# Designing a minibinder for an iron-sulfur cluster biosynthesis protein

How can a binder cover exposed aromatic rings while accommodating the charged side chains and backbone groups around them? Burying a ring is usually favorable, but burying a polar group without a partner is costly. This site, on an iron-sulfur cluster biosynthesis family protein from an unclassified Ligilactobacillus, poses both problems.

Target sequence: MKLTVTAAAEEKLAKYNTPGTLFVLDFEDGVGLSKQGSGTCSFDKEFTLVIADHQTDLSDYQKQLDATYGTWYYKGYSAAFMDSDMTLTVNPRYSNLELKGNRSGLLSADLRIKDVRGKQLTPAHIEE

Starting binder, 73 residues: HVKEFKKARRRKEGGLHTLYLEAEEGERFEVTAPSRDEAWEMLLEELGVTELEDIREVRMQAFGLFKEARRRQ

Backbone model:
Amino acid sequence: MKLTVTAAAEEKLAKYNTPGTLFVLDFEDGVGLSKQGSGTCSFDKEFTLVIADHQTDLSDYQKQLDATYGTWYYKGYSAAFMDSDMTLTVNPRYSNLELKGNRSGLLSADLRIKDVRGKQLTPAHIEE
Amino acid sequence: HVKEFKKARRRKEGGLHTLYLEAEEGERFEVTAPSRDEAWEMLLEELGVTELEDIREVRMQAFGLFKEARRRQ
């Protein structure tokens, strides 16, 4: 599974990409590093770009993207909502990050960034 | 193609992940694995689901049902 990061997107990510930085493409499904999902709890192509490091618990993110920039992990079971070839780019009008796929087109129109480095995340209480 | 589900649960306990689906007609499917990825692979195998669009539908139903369970908390 491949991720092309455009030069414009690299520029946006450069401030986060310090030594030890790991990127996570996190599908919002009610568990994981992007705990602040919307109250609507939609699985409808809601991805968050999480900025992590080697101290972050990545046990749910055991698959790695073949990326042109940075080291990227994702939830293996979210692959069904991704394409084999994806592109991270910048919307030239609004300067937001977009995630696009070769088959699906626009996977995320406004990919949000959440930096969790140095934070202690509360365990999810979704054990039902 | 794919069964209609009426209940879904997920649990993490002692480093193990359990996934549970209950079909409208009453069939129950439950798997336990050391990771969420493995649990999903086992569950899809038990359901006999192989096509991408069917996999998407099972996961869509399950996530919707997980969401319903969360909102009651």
């Amino acid at each position: 599974m491949k991720l092309t990061v455009t030069a414009a997107a690299e520029e946006k990510l450069a401030k986060y990409n310090t030594p030890g930085t790991l990127f996570v493409l996190d599908f919002e499904d009610g568990v994981g590093l992007s705990k602040q999902g919307s109250g609507t709890c939609s699985f409808d192509k809601e991805f968050t770009l999480v900025i992590a490091d080697h101290q972050t618990d990545l046990s749910d993110y055991q698959k790695q993207l073949d990326a042109t920039y940075g080291t990227w992990y994702y939830k293996g079971y979210s692959a069904a909502f991704m394409d084999s070839d994806m592109t991270l780019t910048v919307n030239p009008r609004y300067s937001n990050l977009e995630l696009k796929g070769n088959r699906s087109g626009l996977l995320s129109a406004d990919l949000r960034i959440k930096d969790v480095r140095g934070k202690q995340l509360t365990p999810a209480h979704i054990e039902e | 193609h794919v069964k209609e589900f009426k209940k879904a649960r997920r649990r993490k306990e002692g480093g193990l992940h359990t996934l549970y689906l209950e079909a409208e007609e009453g069939e129950r499917f439950e798997v336990t694995a050391p990771s969420r990825d493995e649990a999903w692979e086992m569950l899809l195998e038990e359901l006999g689901v192989t096509e991408l669009e069917d996999i998407r539908e099972v996961r869509m139903q399950a996530f919707g049902l997980f969401k319903e369970a969360r909102r009651r908390q």

All structures and binding outcomes here are computed predictions, not measurements. Each variant is made from the running best and compared with it. Residues belong to the binder unless marked as the target's.

## 1. Phe63→Ile and Lys67→Glu

Q: What do Phe63→Ile and Lys67→Glu do in helix 2?

A: They give a far better predicted binder. Phe63 lies against target Phe27, Asp29, Tyr77 and Phe81; the smaller Ile meets target Asp29, Lys45 and Phe81. Lys67 has no steady partner, whereas Glu forms a salt bridge with target Lys45, rests on target Phe43 and hydrogen-bonds to its backbone. Either substitution could be responsible, and both enter the running best.

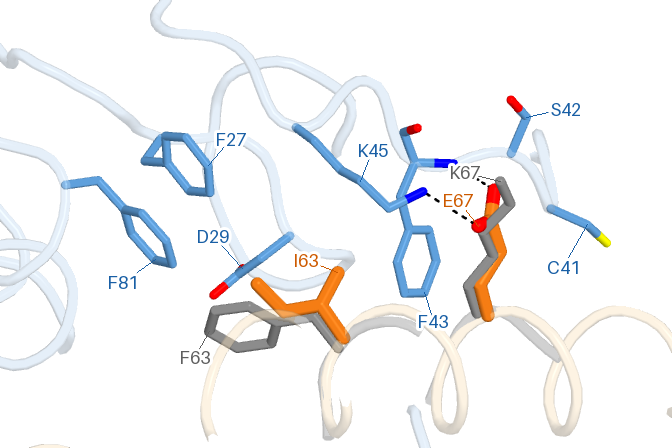
Phe63→Ile and Lys67→Glu, with old side chains gray, new ones orange, and target residues including Phe43, Lys45 and Phe81 blue. The close-ups each come from a single predicted structure, whose polar contacts are dashed; the text follows the consensus of the predictions, so the two can differ.

## 2. Glu4→Arg and Glu25→Ser

Q: How do the loop substitutions Glu4→Arg and Glu25→Ser fare?

A: Predicted affinity is about the same, and neither is kept. Neither position holds a steady target contact, before or after. A salt bridge from Arg11 to target Glu127 disappears, which suggests it matters little.

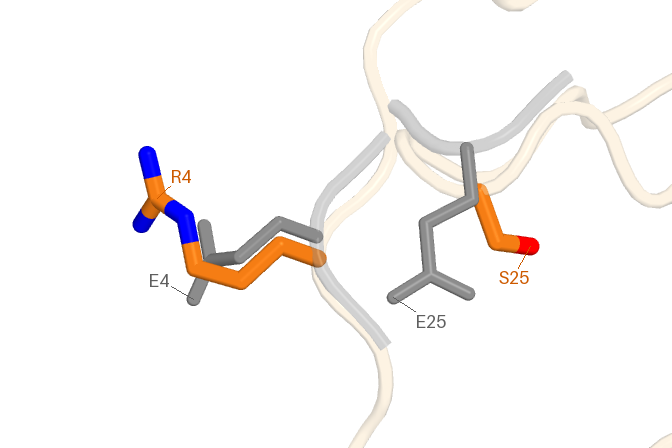
Glu4→Arg and Glu25→Ser, with no target residue near enough to draw.

## 3. Glu46→Lys and Ile63→Phe

Q: What follows from Glu46→Lys in helix 1 together with Ile63→Phe?

A: The variant is a poorer predicted binder. Position 46 has no steady partner either way. Phe63 reaches target Phe27, Phe43 and Tyr77 but gives up target Lys45, and Arg10 loses contacts with target Gly30 and Glu128. More aromatic contact need not mean a better fit.

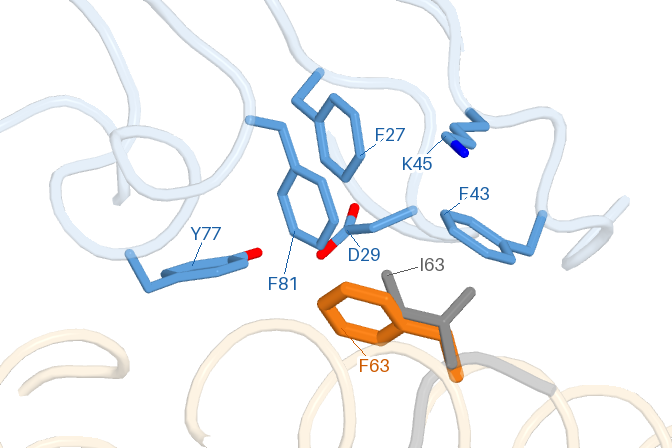
Ile63→Phe among target Phe27, Phe43, Tyr77 and Phe81.

## 4. Asp37→Val

Q: What does Asp37→Val do in helix 1?

A: By the model, this variant is far less likely to bind. Asp37 hydrogen-bonds to the backbone of target Gly76 and Tyr77, which a valine side chain cannot do. Losing that anchor is a plausible cause, but the variant cannot be placed reliably on the target, so its contacts are unknown.

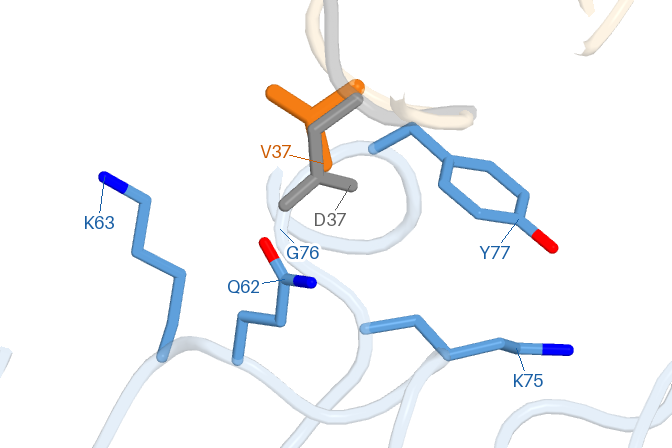
Asp37→Val laid onto the earlier design's pose, near target Lys75, Gly76 and Tyr77.

## 5. Arg10→Ile

Q: How does Arg10→Ile in strand 1 compare?

A: Predicted affinity is much lower. Arg10 hydrogen-bonds to the backbone of target Asp29, lies along target Gly30 and Val31, and pairs with target Glu128. Ile touches only target Ile126. This acidic region appears to suit a long, positive hydrogen-bond donor.

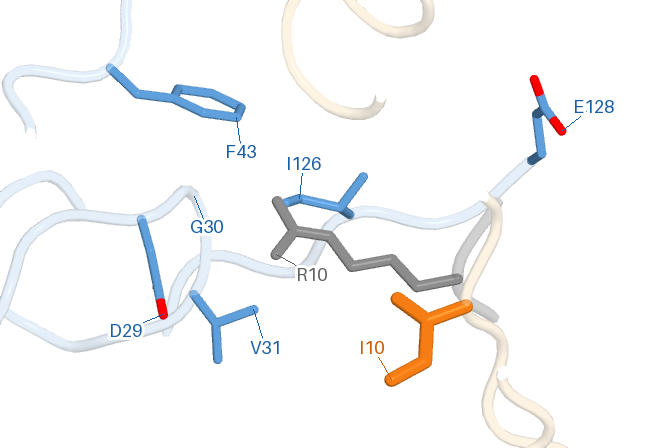
Arg10→Ile beside target Asp29, Gly30, Ile126 and Glu128.

## 6. Glu67→Arg

Q: What happens when Glu67→Arg reverses a charge in helix 2?

A: A far poorer predicted binder results. Glu's links to target Phe43 and Lys45 give way to a salt bridge with target Asp44 and a hydrogen bond to the backbone of target Ser42. Arg70 also comes close to target Lys35, a like charge. Extra positive charge near the target's lysines may outweigh the new pairing.

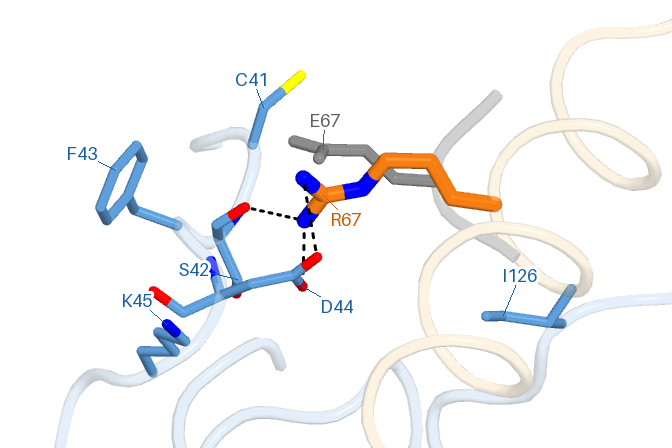
Glu67→Arg with target Ser42, Phe43, Asp44 and Lys45.

## 7. His1→Pro and Ile63→Phe

Q: What comes of combining His1→Pro, at the chain's start, with Ile63→Phe?

A: The model makes binding much less likely. Neither residue at position 1 engages the target steadily. Phe63 again trades target Lys45 for rings, here target Phe27 and Tyr77, while Arg10 leaves target Gly30. The larger side chain may shift neighboring contacts, though proline's share is unknown.

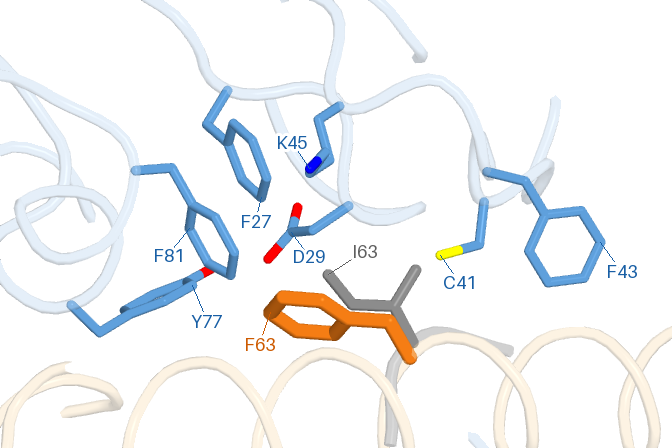
Ile63→Phe near target Phe27, Asp29, Lys45 and Tyr77.

## 8. Met60→Trp

Q: What is the effect of Met60→Trp in helix 2?

A: Predicted affinity is far lower. Trp keeps Met's contact with target Phe81 and adds target Lys45, but Phe66 leaves target Phe43 and Arg10 loses its backbone hydrogen bond with target Glu128. A rigid indole may be too bulky where flexible methionine fits.

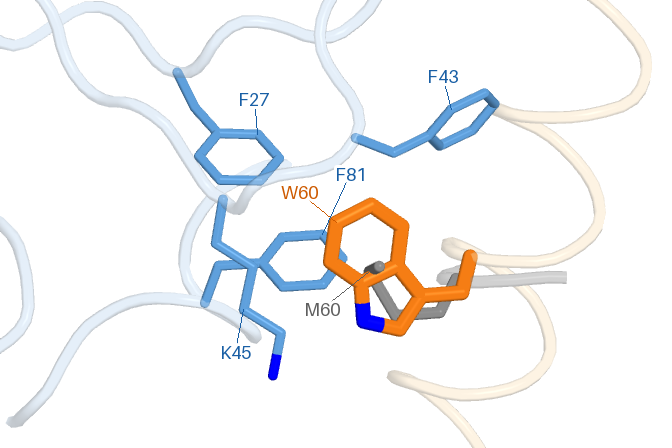
Met60→Trp with target Phe27, Phe43, Lys45 and Phe81.

## 9. Glu25→Ser and Ile63→Phe

Q: How do Glu25→Ser and Ile63→Phe behave together?

A: They make a much poorer predicted binder. Position 25 still has no steady partner. Phe63 gains aromatic neighbors and loses target Lys45, while Arg59 loses its salt bridge to target Asp29. Glu25→Ser appears harmless in variant 2, and all three returns to Phe fare worse, so Phe63 is the likely cause.

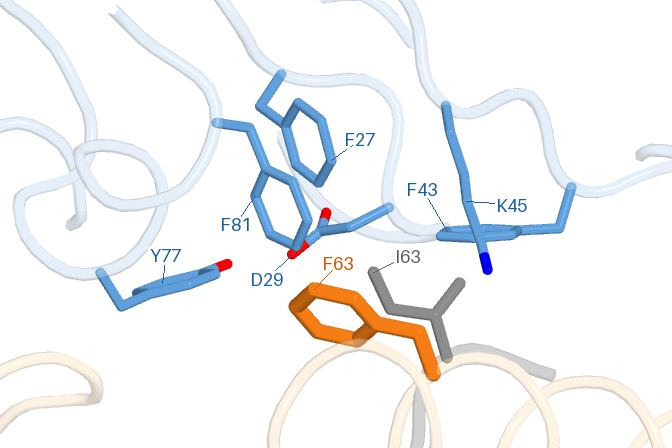
Ile63→Phe beside target Asp29, Phe43, Lys45 and Phe81.

## 10. Arg70→Met

Q: What does Arg70→Met do near the end of helix 2?

A: Predicted affinity is lower. Arg70 hydrogen-bonds to the backbone of target Gly30, pairs with target Glu128 and rests against target Cys41 and Phe43. Met retains only the cysteine contact. A new salt bridge from Arg9 to target Glu128 apparently does not compensate.

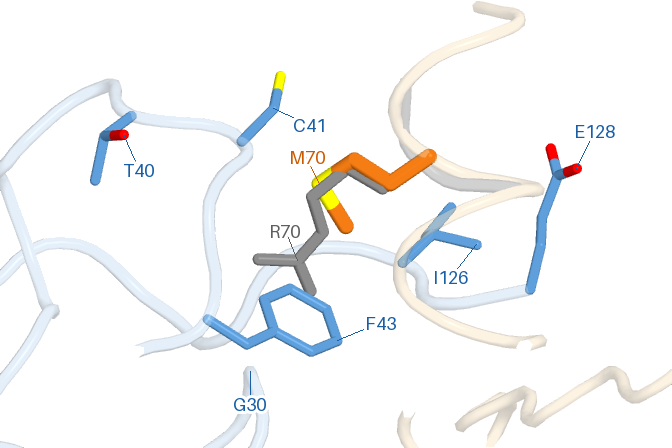
Arg70→Met near target Gly30, Cys41, Phe43 and Glu128.

## 11. Arg70→Leu

Q: What about Arg70→Leu at the same position?

A: This too is a poorer predicted binder. Leu nestles against target Cys41, Phe43 and Ile126, but makes neither of Arg's polar links. Both nonpolar replacements fall short, suggesting that packing alone is not enough here.

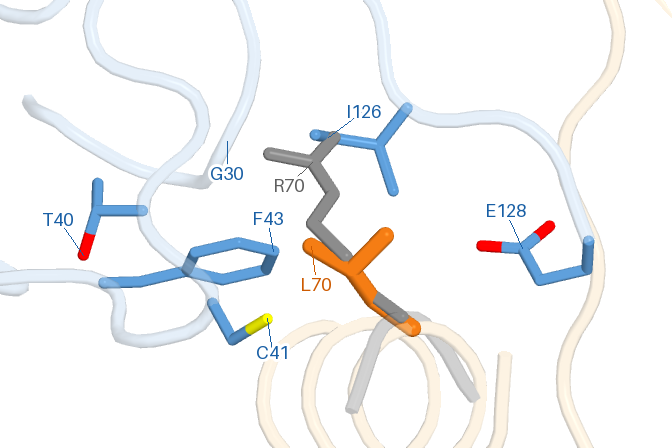
Arg70→Leu with target Cys41, Phe43 and Ile126.

## 12. Arg59→Met

Q: How does Arg59→Met in helix 2 fare?

A: Predicted affinity is far higher, and this becomes the running best. Met keeps Arg's packing against target Tyr77 and Phe81, while giving up a hydrogen bond to that tyrosine's backbone and a salt bridge with target Asp29. Arg10 now pairs with that aspartate, Arg56 reaches target Phe81, and Ile63 reaches target Phe27, although some links to target Glu127 and Glu128 go. Met probably covers the rings without the cost of burying a charge.

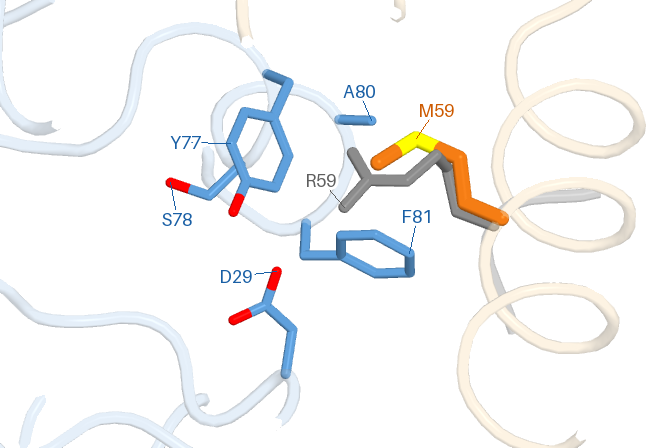
Arg59→Met beside target Asp29, Tyr77 and Phe81.

## 13. Glu67→Tyr

Q: What changes with Glu67→Tyr?

A: The variant is about as likely to bind, by the model, so Glu stays. In this running best, Glu67 only rests against target Phe43. Tyr spreads across target Asp29, Gly30 and Thr40 through Phe43, and hydrogen-bonds to the backbone of target Glu28 and Gly30, while Ile63 loses target Phe27. The contacts do not clearly explain why so much new packing brings no gain.

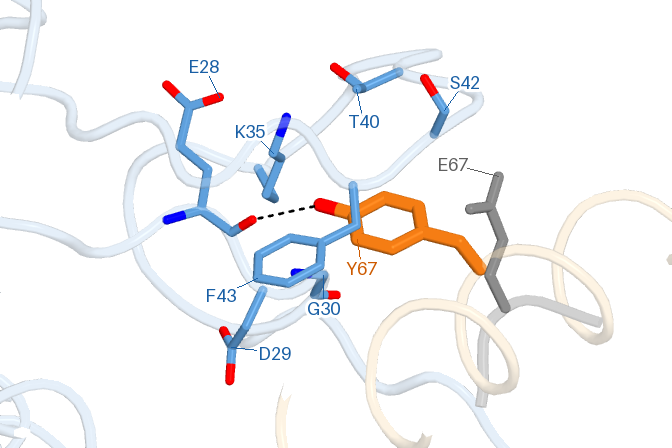
Glu67→Tyr among target Glu28, Gly30, Thr40 and Phe43.

## 14. Ser35→Asn and Met59→Leu

Q: What results from Ser35→Asn, just before helix 1, with Met59→Leu?

A: The pair yields a far poorer predicted binder. Ser35 only grazes target Gln62, whereas Asn meets target Ser59, Asp60 and Gln62. Leu59 touches the same rings as Met. Arg36 gains a backbone hydrogen bond with target Asp60 but leaves target Tyr77. A shifted helix 1 or leucine's branched shape could be responsible.

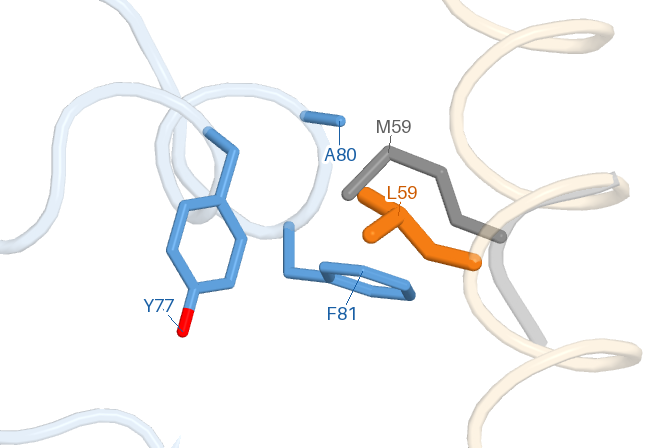
Met59→Leu with target Tyr77, Ala80 and Phe81.

## 15. Leu52→Glu

Q: What does Leu52→Glu do early in helix 2?

A: Predicted affinity is essentially unchanged, and Leu stays. Packing against target Ala80 is exchanged for a salt bridge with target Arg103, and the two may be of similar worth.

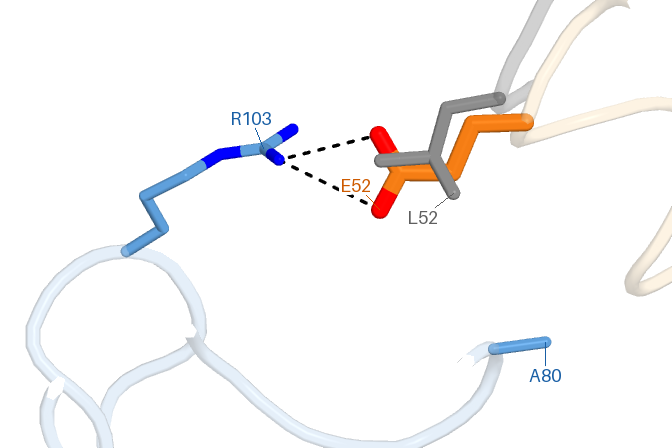
Leu52→Glu near target Ala80 and Arg103.

## 16. Asp37→Ser and Arg56→Ala

Q: How do Asp37→Ser in helix 1 and Arg56→Ala in helix 2 fare?

A: Binding is far less likely, by the model. Ser37 bonds to the backbone of target Asp60 instead of target Gly76 and Tyr77. Ala56 still touches target Phe81 but loses Arg's packing and hydrogen bond at target Ala80. The result fits an anchoring role for Asp37, though either substitution may contribute.

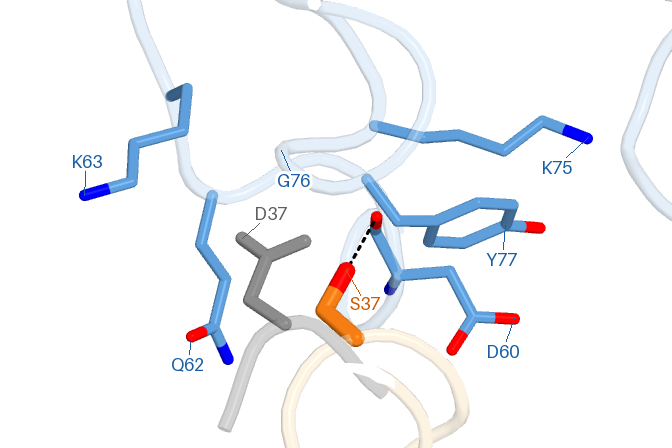
Asp37→Ser with target Asp60, Gly76 and Tyr77.

## 17. Trp40→Tyr and Ile55→Leu

Q: What follows from Trp40→Tyr in helix 1 and Ile55→Leu in helix 2?

A: Predicted affinity ends up much lower. Tyr40, like Trp, lies against target Tyr77. Leu55 settles onto target Ala80, which Ile only brushes, and Leu52 loses that contact. A smaller ring may cover less surface, but these modest changes do not explain so large a drop.

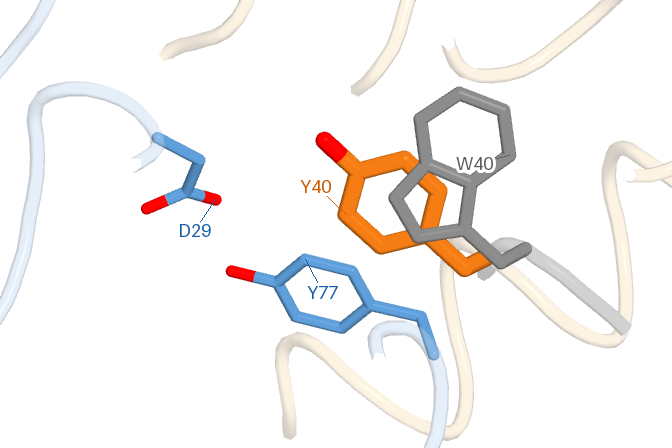
Trp40→Tyr beside target Asp29 and Tyr77.

## The final design

The overall best is variant 12, a far better predicted binder than the start, with a confidently modeled interface. It carries Arg59→Met, Phe63→Ile and Lys67→Glu.

Final sequence: HVKEFKKARRRKEGGLHTLYLEAEEGERFEVTAPSRDEAWEMLLEELGVTELEDIREVMMQAIGLFEEARRRQ

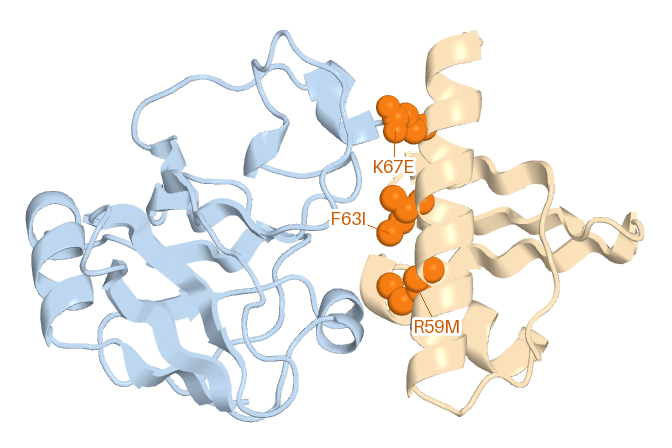
The final complex, with the target pale blue, the binder pale orange, and side chains that differ from the start as orange spheres.

## What this target wants

Over target Phe27, Phe43, Tyr77 and Phe81, the predictions favor medium-sized nonpolar side chains: Met59, Met60 and Ile63. Trp40 and Arg56 also cover this patch, though neither is tested alone.

Around it, they favor polar side chains that reach the target's backbone: Asp37 at target Gly76 and Tyr77, Arg10 at target Asp29, and Arg70, which in the final design bonds to target Cys41. Position 67 accepts Glu or Tyr, and position 52 accepts Leu or Glu.

The predictions argue against Arg at 59 or 67, Trp at 60, probably Phe at 63, and nonpolar replacements at 10, 37 or 70. They favor uncharged packing over the rings with the polar anchors left intact.